# A nanobody against a Pcc1-like subunit

How does a small antibody hold on to the side of a helical surface? This site mixes greasy side chains with hydroxyls, charges and stretches of loop. Covering nonpolar surface is generally favorable, but every polar group buried along the way gives up water and needs a new partner.

Our target is a Pcc1-like subunit of the KEOPS complex from Halobacteria. The structures are computed, and every verdict on binding comes from a prediction about the interface, with nothing measured.

The target sequence: MARAHDAVLSFSFEDERRARIVERSVRPEVGQIAGDRTTASLDREGETVTVTVSADDLVALRAGINTWSTLVSVGERADAVATGRY

The starting nanobody: QVQLQESGGGLVQAGGSLRLSCAASGTTSSIISIGWYRQAPGKERELVAGILSSGTIGYADSVKSRFTISRDNAKNTVYLQMNSLKPEDTAVYYCAAITRRNLGEHYWGQGTQVTVSS

Predicted complex (target, then binder):
């Protein structure tokens, strides 16, 4: 499962509550969007959500970075009501 | 593999409303995120509202409480109800989707113009 390329995406939020909302919003896609040429893992520590994207080539790596950045951006703009925790 | 077709744009007076539609076709079951972006002249494209497959809905702060995104799964259509429109909402509005394939393939519609006049 070793891949030639990886990227670590760190997203810092104003507080731990916001980071938890984002984590819960995007975690269902971990393992669901990992393809033949990429994998992703998700971790949260305190106010920071970290997505590690690993890919076979740079085109796949860029796609993964763009995908996870977009997913996180939607989650960041959600409030507790939208994620089912009000 | 996914095609997106926007409709519903137009000219409207400030305070008015518009409803944008985005019809998705093709391999729509693979969509993990779908939503609306906008680009005003001289500005960068920005997220307006999005829906994740988890059910999470996010809105840009500038449109919160005025805009509502919704989905009709039977029609594979996503809507953006825009109320209390302001001149600063003037932009080309794009529907965009991300699919699971290859850790996300991004698809964009052609865009629909929304112009808000006073």
């Amino acid at each position: 499962m070793a891949r030639a390329h990886d990227a670590v995406l760190s997203f810092s939020f104003e507080d731990e509550r916001r980071a938890r909302i984002v984590e819960r919003s995007v975690r269902p896609e971990v393992g669901q969007i990992a393809g033949d040429r990429t994998t992703a893992s998700l971790d949260r520590e305190g106010e920071t959500v970290t997505v590690t994207v690993s890919a076979d080539d740079l085109v796949a790596l860029r796609a993964g970075i763009n995908t996870w950045s977009t997913l996180v951006s939607v989650g960041e703009r959600a409030d507790a009501v939208a994620t089912g925790r009000y | 593999q996914v095609q997106l077709q926007e409709s519903g744009g137009g000219l409207v007076q400030a305070g008015g409303s518009l409803r944008l539609s985005c019809a998705a076709s093709g391999t729509t079951s693979s969509i993990i995120s779908i939503g609306w972006y906008r680009q005003a002249p001289g500005k960068e494209r920005e997220l307006v509202a999005g829906i994740l497959s988890s059910g999470t809905i996010g809105y840009a702060d500038s449109v919160k409480s005025r805009f509502t995104i919704s989905r009709d799964n039977a029609k594979n259509t996503v809507y953006l109800q825009m109320n209390s429109l302001k001149p600063e909402d003037t932009a080309v509005y794009y529907c965009a989707a991300i699919t699971r394939r290859n850790l996300g393939e991004h698809y964009w519609g052609q865009g629909t113009q929304v112009t808000v006049s006073s």

Numbering is sequential along each chain, with no antibody scheme applied. At the outset, the binder's Ile32 in CDR1, Leu52 in CDR2 and framework Leu47 cover a patch around the target's Leu71 and Val74. CDR2 also makes hydrogen bonds to the target's Ser25, Glu29 and Arg77, while CDR3 lies by its Thr38, Asn66, Thr67 and Thr70. Each design builds on the running best and is compared with it.

## CDR3 and CDR2 at the two ends of the site

We begin with R100H and L103A in CDR3, and the design is predicted to bind better. The binder's His100 rests against the target's Gln32, as arginine did. Ala103 keeps the leucine's contact with the target's Thr38 and its backbone hydrogen bond to Thr67, and also reaches Ala63. A smaller side chain may let the loop settle closer, though we cannot separate the two changes. Both go forward.

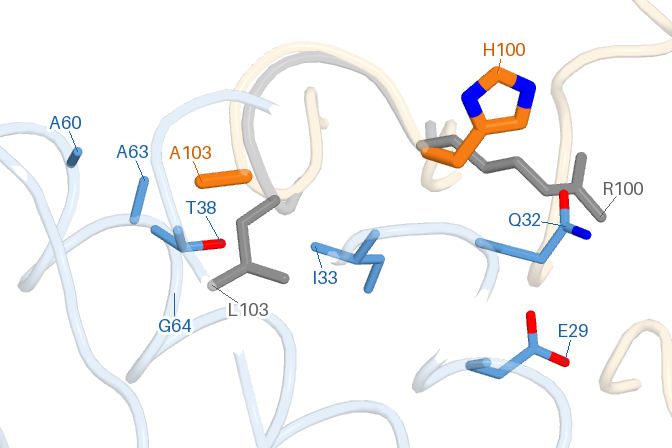
L103A and R100H near the target's Gln32, Thr38 and Ala63, with old side chains gray, new ones orange and target residues blue. Throughout, dashed lines are the polar contacts of just the one model drawn; the discussion ignores those that don't recur across predictions.

Over in CDR2, G58F ranks far worse. The binder's Gly58 only grazes the target's Val74, Arg77 and Ala78, and with phenylalanine there the prediction finds no reliable pose. My inference is that the ring has no room, or that the backbone needs glycine's freedom. Gly58 stays.

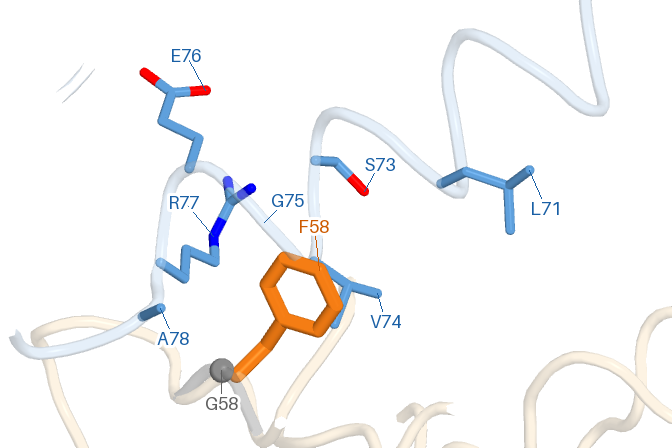
G58F laid onto the earlier design's pose, beside the target's Val74, Arg77 and Ala78.

With S54G, in the same loop, the modelled interface improves. The binder's Ser54 was hydrogen-bonded to the backbone of the target's Ser25 and leaned on Pro28. Glycine gives up both and bonds to the target's Glu29 through its own backbone. Perhaps the more flexible turn presents a backbone NH to that carboxylate more easily. Gly54 joins the running best.

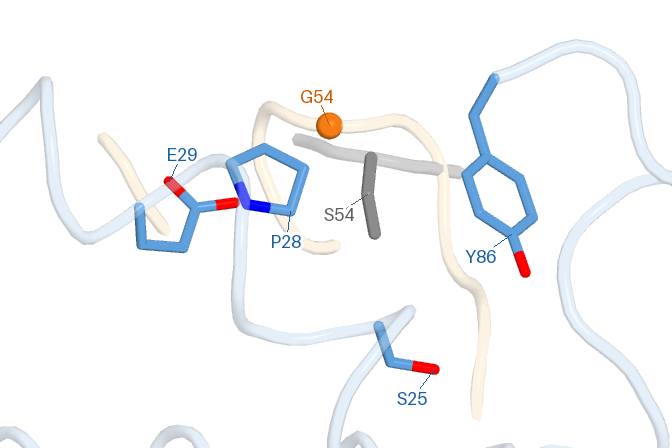
S54G with the target's Ser25, Pro28 and Glu29.

## CDR3 beside Thr38 and Thr67

For A103F, the predicted effect is negative. Alanine sits against the target's Thr38, Ala60 and Ala63. The ring keeps Thr38, Ala60 and the backbone bond to Thr67, but trades Ala63 for Gly35 and Arg37. Meanwhile the binder's Asn102 loses a backbone hydrogen bond to the target's Asp36. The added bulk seems to disturb its neighbor, and we keep alanine.

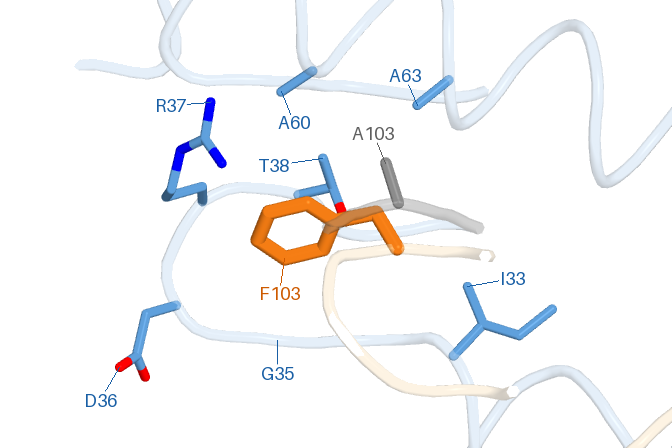
A103F among the target's Gly35, Arg37, Thr38, Ala60 and Ala63.

Next come H100R, which restores the original arginine, and G104F. This design comes out ahead in the prediction. The binder's Gly104 offered just a backbone bond to the target's Thr67, whereas phenylalanine nestles against Thr38, Ala63, Gly64 and Thr67. A glycine in a helix leaves a hollow, which could suit a flat ring.

Where His100 touched the target's Gln32 and Ile33, Arg100 keeps Ile33 and bonds to the backbone of Glu29 and Gly31. The binder's Asn102 gains a backbone-to-backbone bond with the target's Arg37, although the binder's Ile32 and Ser53 give up some contact. Both changes are kept, with the credit undivided for now.

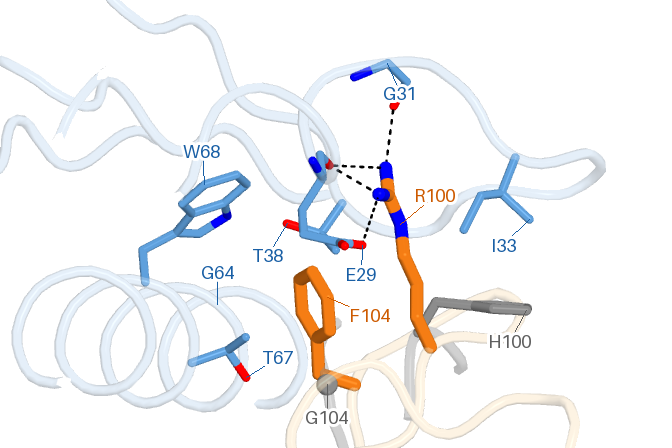
H100R and G104F with the target's Glu29, Gly31, Ile33, Thr38, Gly64 and Thr67.

Now take A103L with F104G: the modelled interface deteriorates sharply. In the running best, the binder's Ala103 merely brushes the target's Arg37. Leucine covers Arg37, Thr38, Ala60 and Ala63, and both new residues make backbone bonds to Thr67. But the ring's packing is gone, along with the bond from the binder's Asn102 to Arg37. Bulk at 103 apparently cannot stand in for a ring at 104.

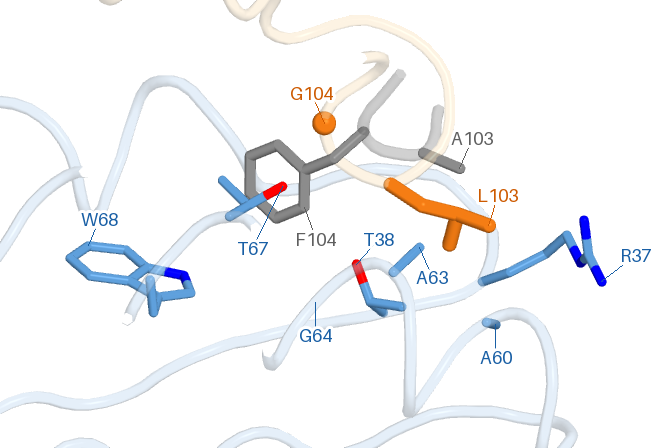
A103L and F104G near the target's Arg37, Thr38, Ala63 and Thr67.

Pair F104G with H106D instead, and the design is predicted to bind far worse. Gly104 hardly reaches the target's Ala63 and Asn66. The binder's His106 had lain against the target's Asn66 and hydrogen-bonded to Thr67, while the shorter, charged aspartate finds no lasting partner. The binder's bonds from Thr56 and Asn102 also disappear, and new contacts around the target's Glu29 and Ile33 do not compensate. Either change could be responsible.

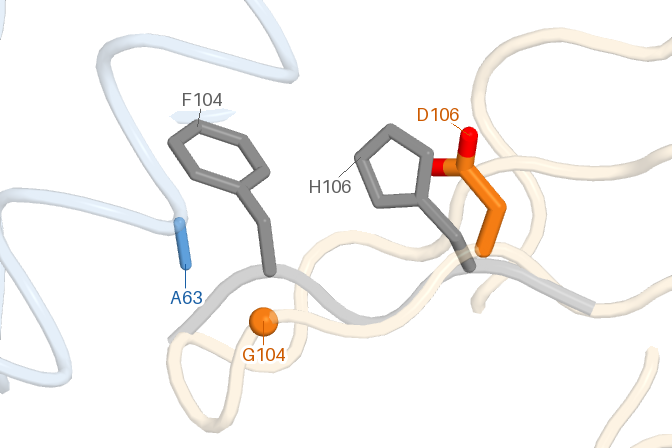
F104G and H106D near the target's Ala63, with the old binder laid onto the new pose.

## The contacts around Arg77, Arg37 and Gly64

G58Y together with N102R falls far behind in the prediction. Before, the binder's Gly58 lay lightly by the target's Val74, Arg77 and Ala78, and Asn102 paired its backbone with that of Arg37. Afterward there is no trustworthy pose to read. The earlier phenylalanine makes me suspect position 58, although a positive charge next to the target's Arg37 might also hurt.

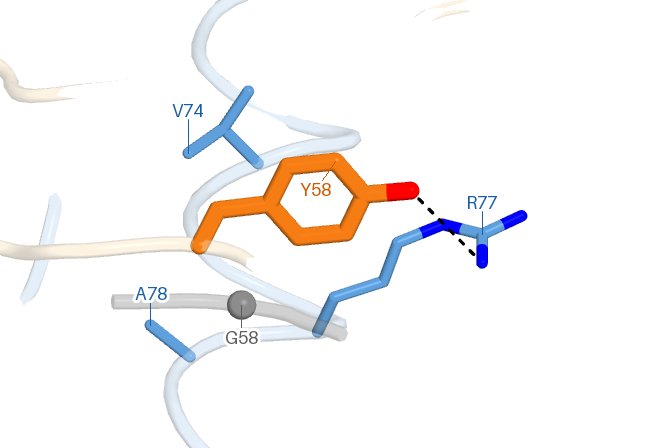
G58Y beside the target's Val74, Arg77 and Ala78.

F104S, on its own, ranks far worse. Serine keeps only a faint touch on the target's Ala63, leaving behind the ring's contacts with Thr38, Gly64 and Thr67. The binder's Gly54 regains its bond to the target's Glu29, but Asn102 again lets go of Arg37. This single change shows that the ring matters to the prediction, probably both by filling the hollow and by steadying the loop.

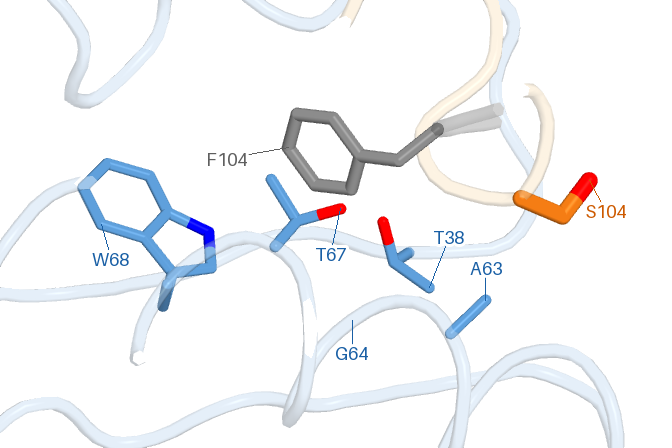
F104S with the target's Thr38, Ala63, Gly64, Thr67 and Trp68.

## The polar rim and the helix face

The combination of T56S and R100Q is predicted to bind worse. The binder's Ser56 preserves threonine's packing and hydrogen bond at the target's Ser25. Gln100 bonds to the target's Asp36, but abandons arginine's hold on Ile33 and on the backbone of Glu29 and Gly31. CDR2 actually gains contacts with the target's Val26 and Glu29. Losing a long, positive side chain on this acidic rim is the likelier cost, though it is not tested alone.

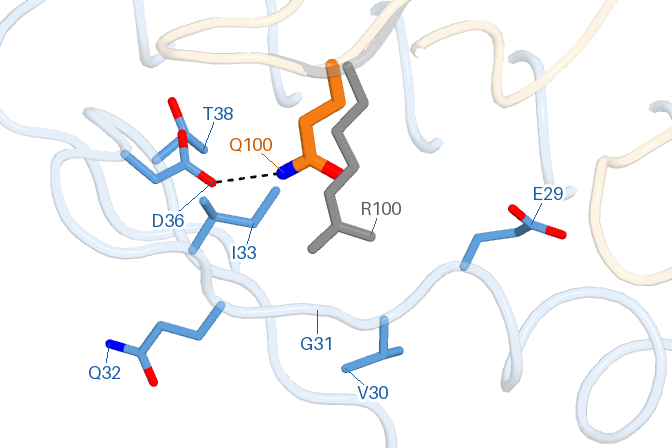
R100Q near the target's Glu29, Gly31, Ile33 and Asp36.

With I98G and H106R, the predicted effect is strongly negative. The binder's Ile98 had covered the target's Thr67 and Thr70, and His106 had engaged Asn66 and Thr67. The variant cannot be placed with confidence, so we have no new contacts to compare. Removing a nonpolar support while adding a long charged chain could plausibly unseat CDR3 from this helix.

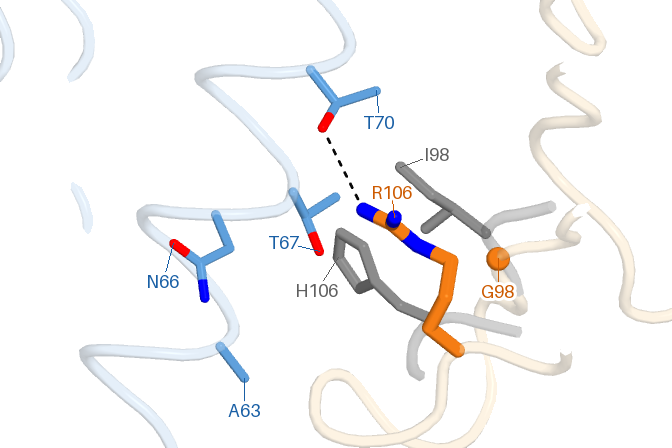
H106R and I98G by the target's Asn66, Thr67 and Thr70.

When we make S33G in CDR1 along with H106Q, the design ranks far worse. The binder's Ser33 had only skimmed the target's Leu71, and glycine makes no consistent contact. Glutamine can form hydrogen bonds, yet it loses histidine's partners and just grazes the target's Thr70. The pose shifts, breaking contacts made by the binder's Thr56, Arg100 and Asn102. Ser33 might support the loops from within, so we cannot blame position 106 alone.

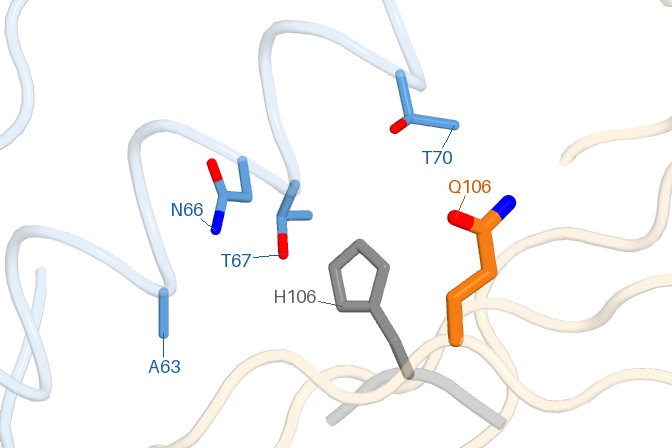
H106Q with the target's Ala63, Asn66, Thr67 and Thr70.

## The hollow near Trp68 and the patch around Leu71

R101G with F104I comes out far behind in the prediction. Position 101 of the binder is barely in contact before or after. Ile104 reaches the target's Ile33, Thr38 and Thr67, but leaves Ala63 and Gly64. The binder's Arg100 slips off Ile33 and the Asn102 bond breaks, despite gains at Ile32, Ser53 and Gly54. A branched side chain may fit the hollow poorly, and the new glycine may also loosen the loop.

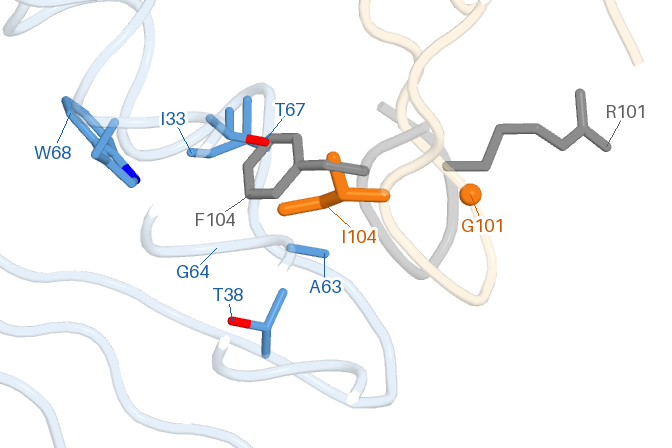
F104I and R101G near the target's Ile33, Thr38, Ala63, Gly64 and Thr67.

Then we have I32F with F104W, and the modelled interface deteriorates markedly. The binder's Phe32 meets the target's Glu29 and Leu71, just as isoleucine did. Trp104 keeps Thr38, Gly64 and Thr67 and exchanges Ala63 for Trp68. Elsewhere, the binder's Thr56 loses its bond to the target's Ser25, while Ser53 and Asn102 gain contacts. These differences do not readily explain so large a drop, though either larger side chain might wedge the surfaces apart.

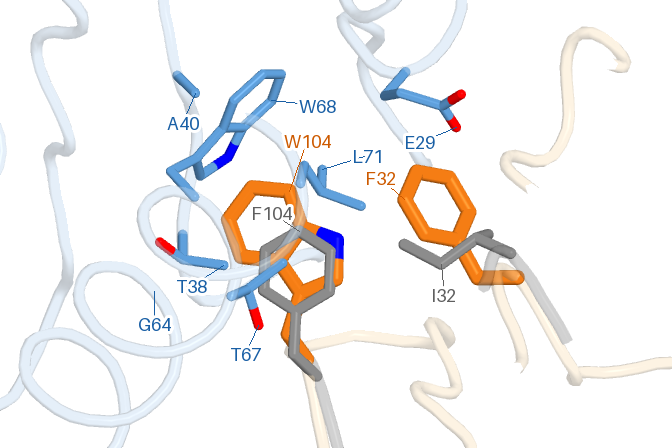
F104W and I32F with the target's Glu29, Thr38, Gly64, Thr67, Trp68 and Leu71.

In CDR2, L52I plus G58N is predicted to bind much worse. The binder's Leu52 had spanned the target's Ser25, Leu71 and Val74, with Gly58 close to Val74. No dependable pose emerges for the variant. Isoleucine branches nearer the backbone and may fit differently, but every side chain tried at 58 has now come with this same result.

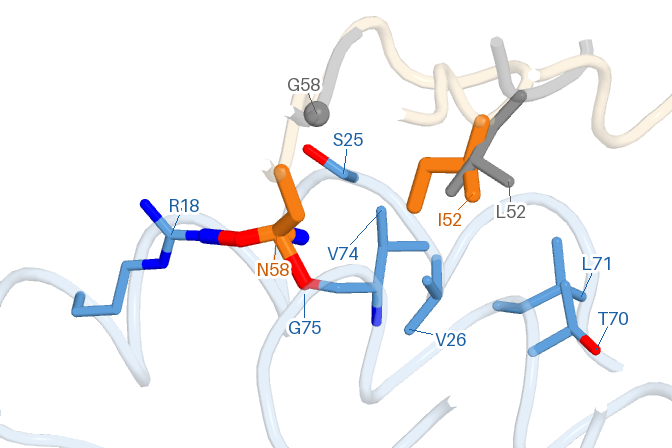
L52I and G58N near the target's Ser25, Leu71 and Val74.

Back in CDR3, N102E and F104Y give a design that ranks better. Tyrosine retains all of phenylalanine's packing and adds both contact and a hydrogen bond with the target's Trp68. The binder's Glu102 keeps the backbone pairing with the target's Arg37, whose positive charge may suit it, and Arg100 gains a bond to the backbone of the target's Thr38. The new hydroxyl is an appealing explanation, but the changes arrive together. Both enter the running best.

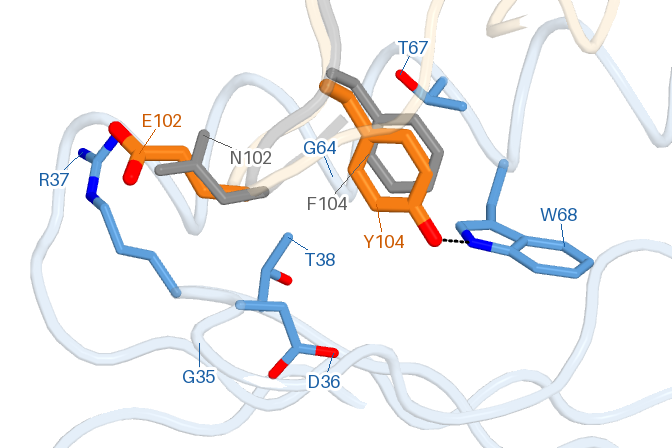
F104Y and N102E with the target's Arg37, Thr38, Gly64, Thr67 and Trp68.

With S53A and I98L, the predicted effect is negative. Alanine lacks the hydroxyl through which the binder's Ser53 bonds to the target's Glu29, and is left barely in contact. Leu98 lies against the target's Thr67 and Thr70, as isoleucine did. The missing hydrogen bond is the visible loss, though leucine's shape could contribute. Neither change is kept.

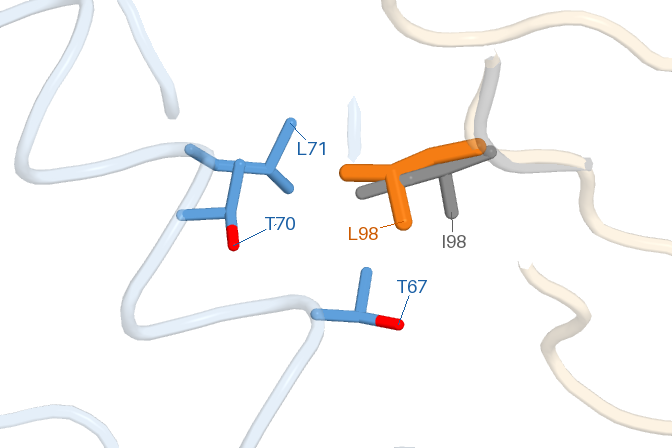
I98L against the target's Thr67, Thr70 and Leu71.

## What this target asks of a binder

The best design overall carries S54G, N102E, L103A and G104Y, with position 100 back at arginine. It ranks far better than the start, and its interface is predicted with confidence.

Its sequence: QVQLQESGGGLVQAGGSLRLSCAASGTTSSIISIGWYRQAPGKERELVAGILSGGTIGYADSVKSRFTISRDNAKNTVYLQMNSLKPEDTAVYYCAAITRREAYEHYWGQGTQVTVSS

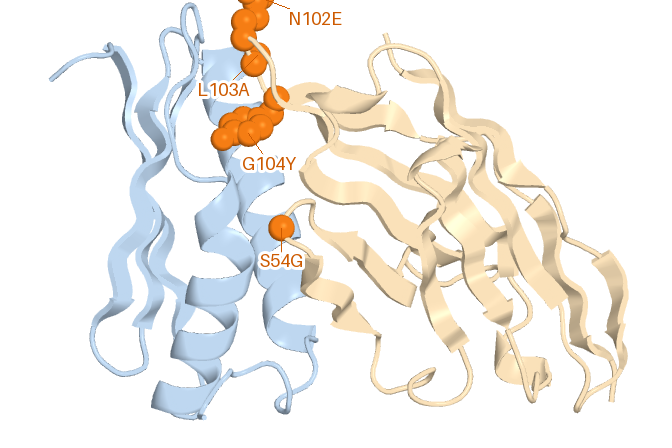
The whole final complex, with the target pale blue, the binder pale orange and side chains that differ from the start as orange spheres.

The predictions favor a single aromatic ring at binder position 104, lying against the target's Thr38, Ala63, Gly64 and Thr67, with tyrosine also bonding to Trp68. Nearby they favor a small residue at 103, and backbone pairing between position 102 and the target's Arg37. The binder's Arg100 suits the acidic rim, where the final model shows a salt bridge to the target's Asp36, while Ile98 and His106 hold the helix around Thr67.

Across the site, the favored design keeps aliphatic side chains at binder positions 32, 47 and 52 over the target's Leu71 and Val74. Its Ser53 and Thr56 supply hydroxyls for the target's Glu29 and Ser25, and the backbone of its Tyr59 pairs with Arg77. Glycine is preferred at both 54 and 58.

The clearest things to avoid in the binder, by these predictions, are a side chain at 58, a large ring at 103 and a small residue at 104. Designs that replace His106, or put isoleucine or tryptophan at 104, also rank far worse, but each carries a second change, so treat those warnings as less certain.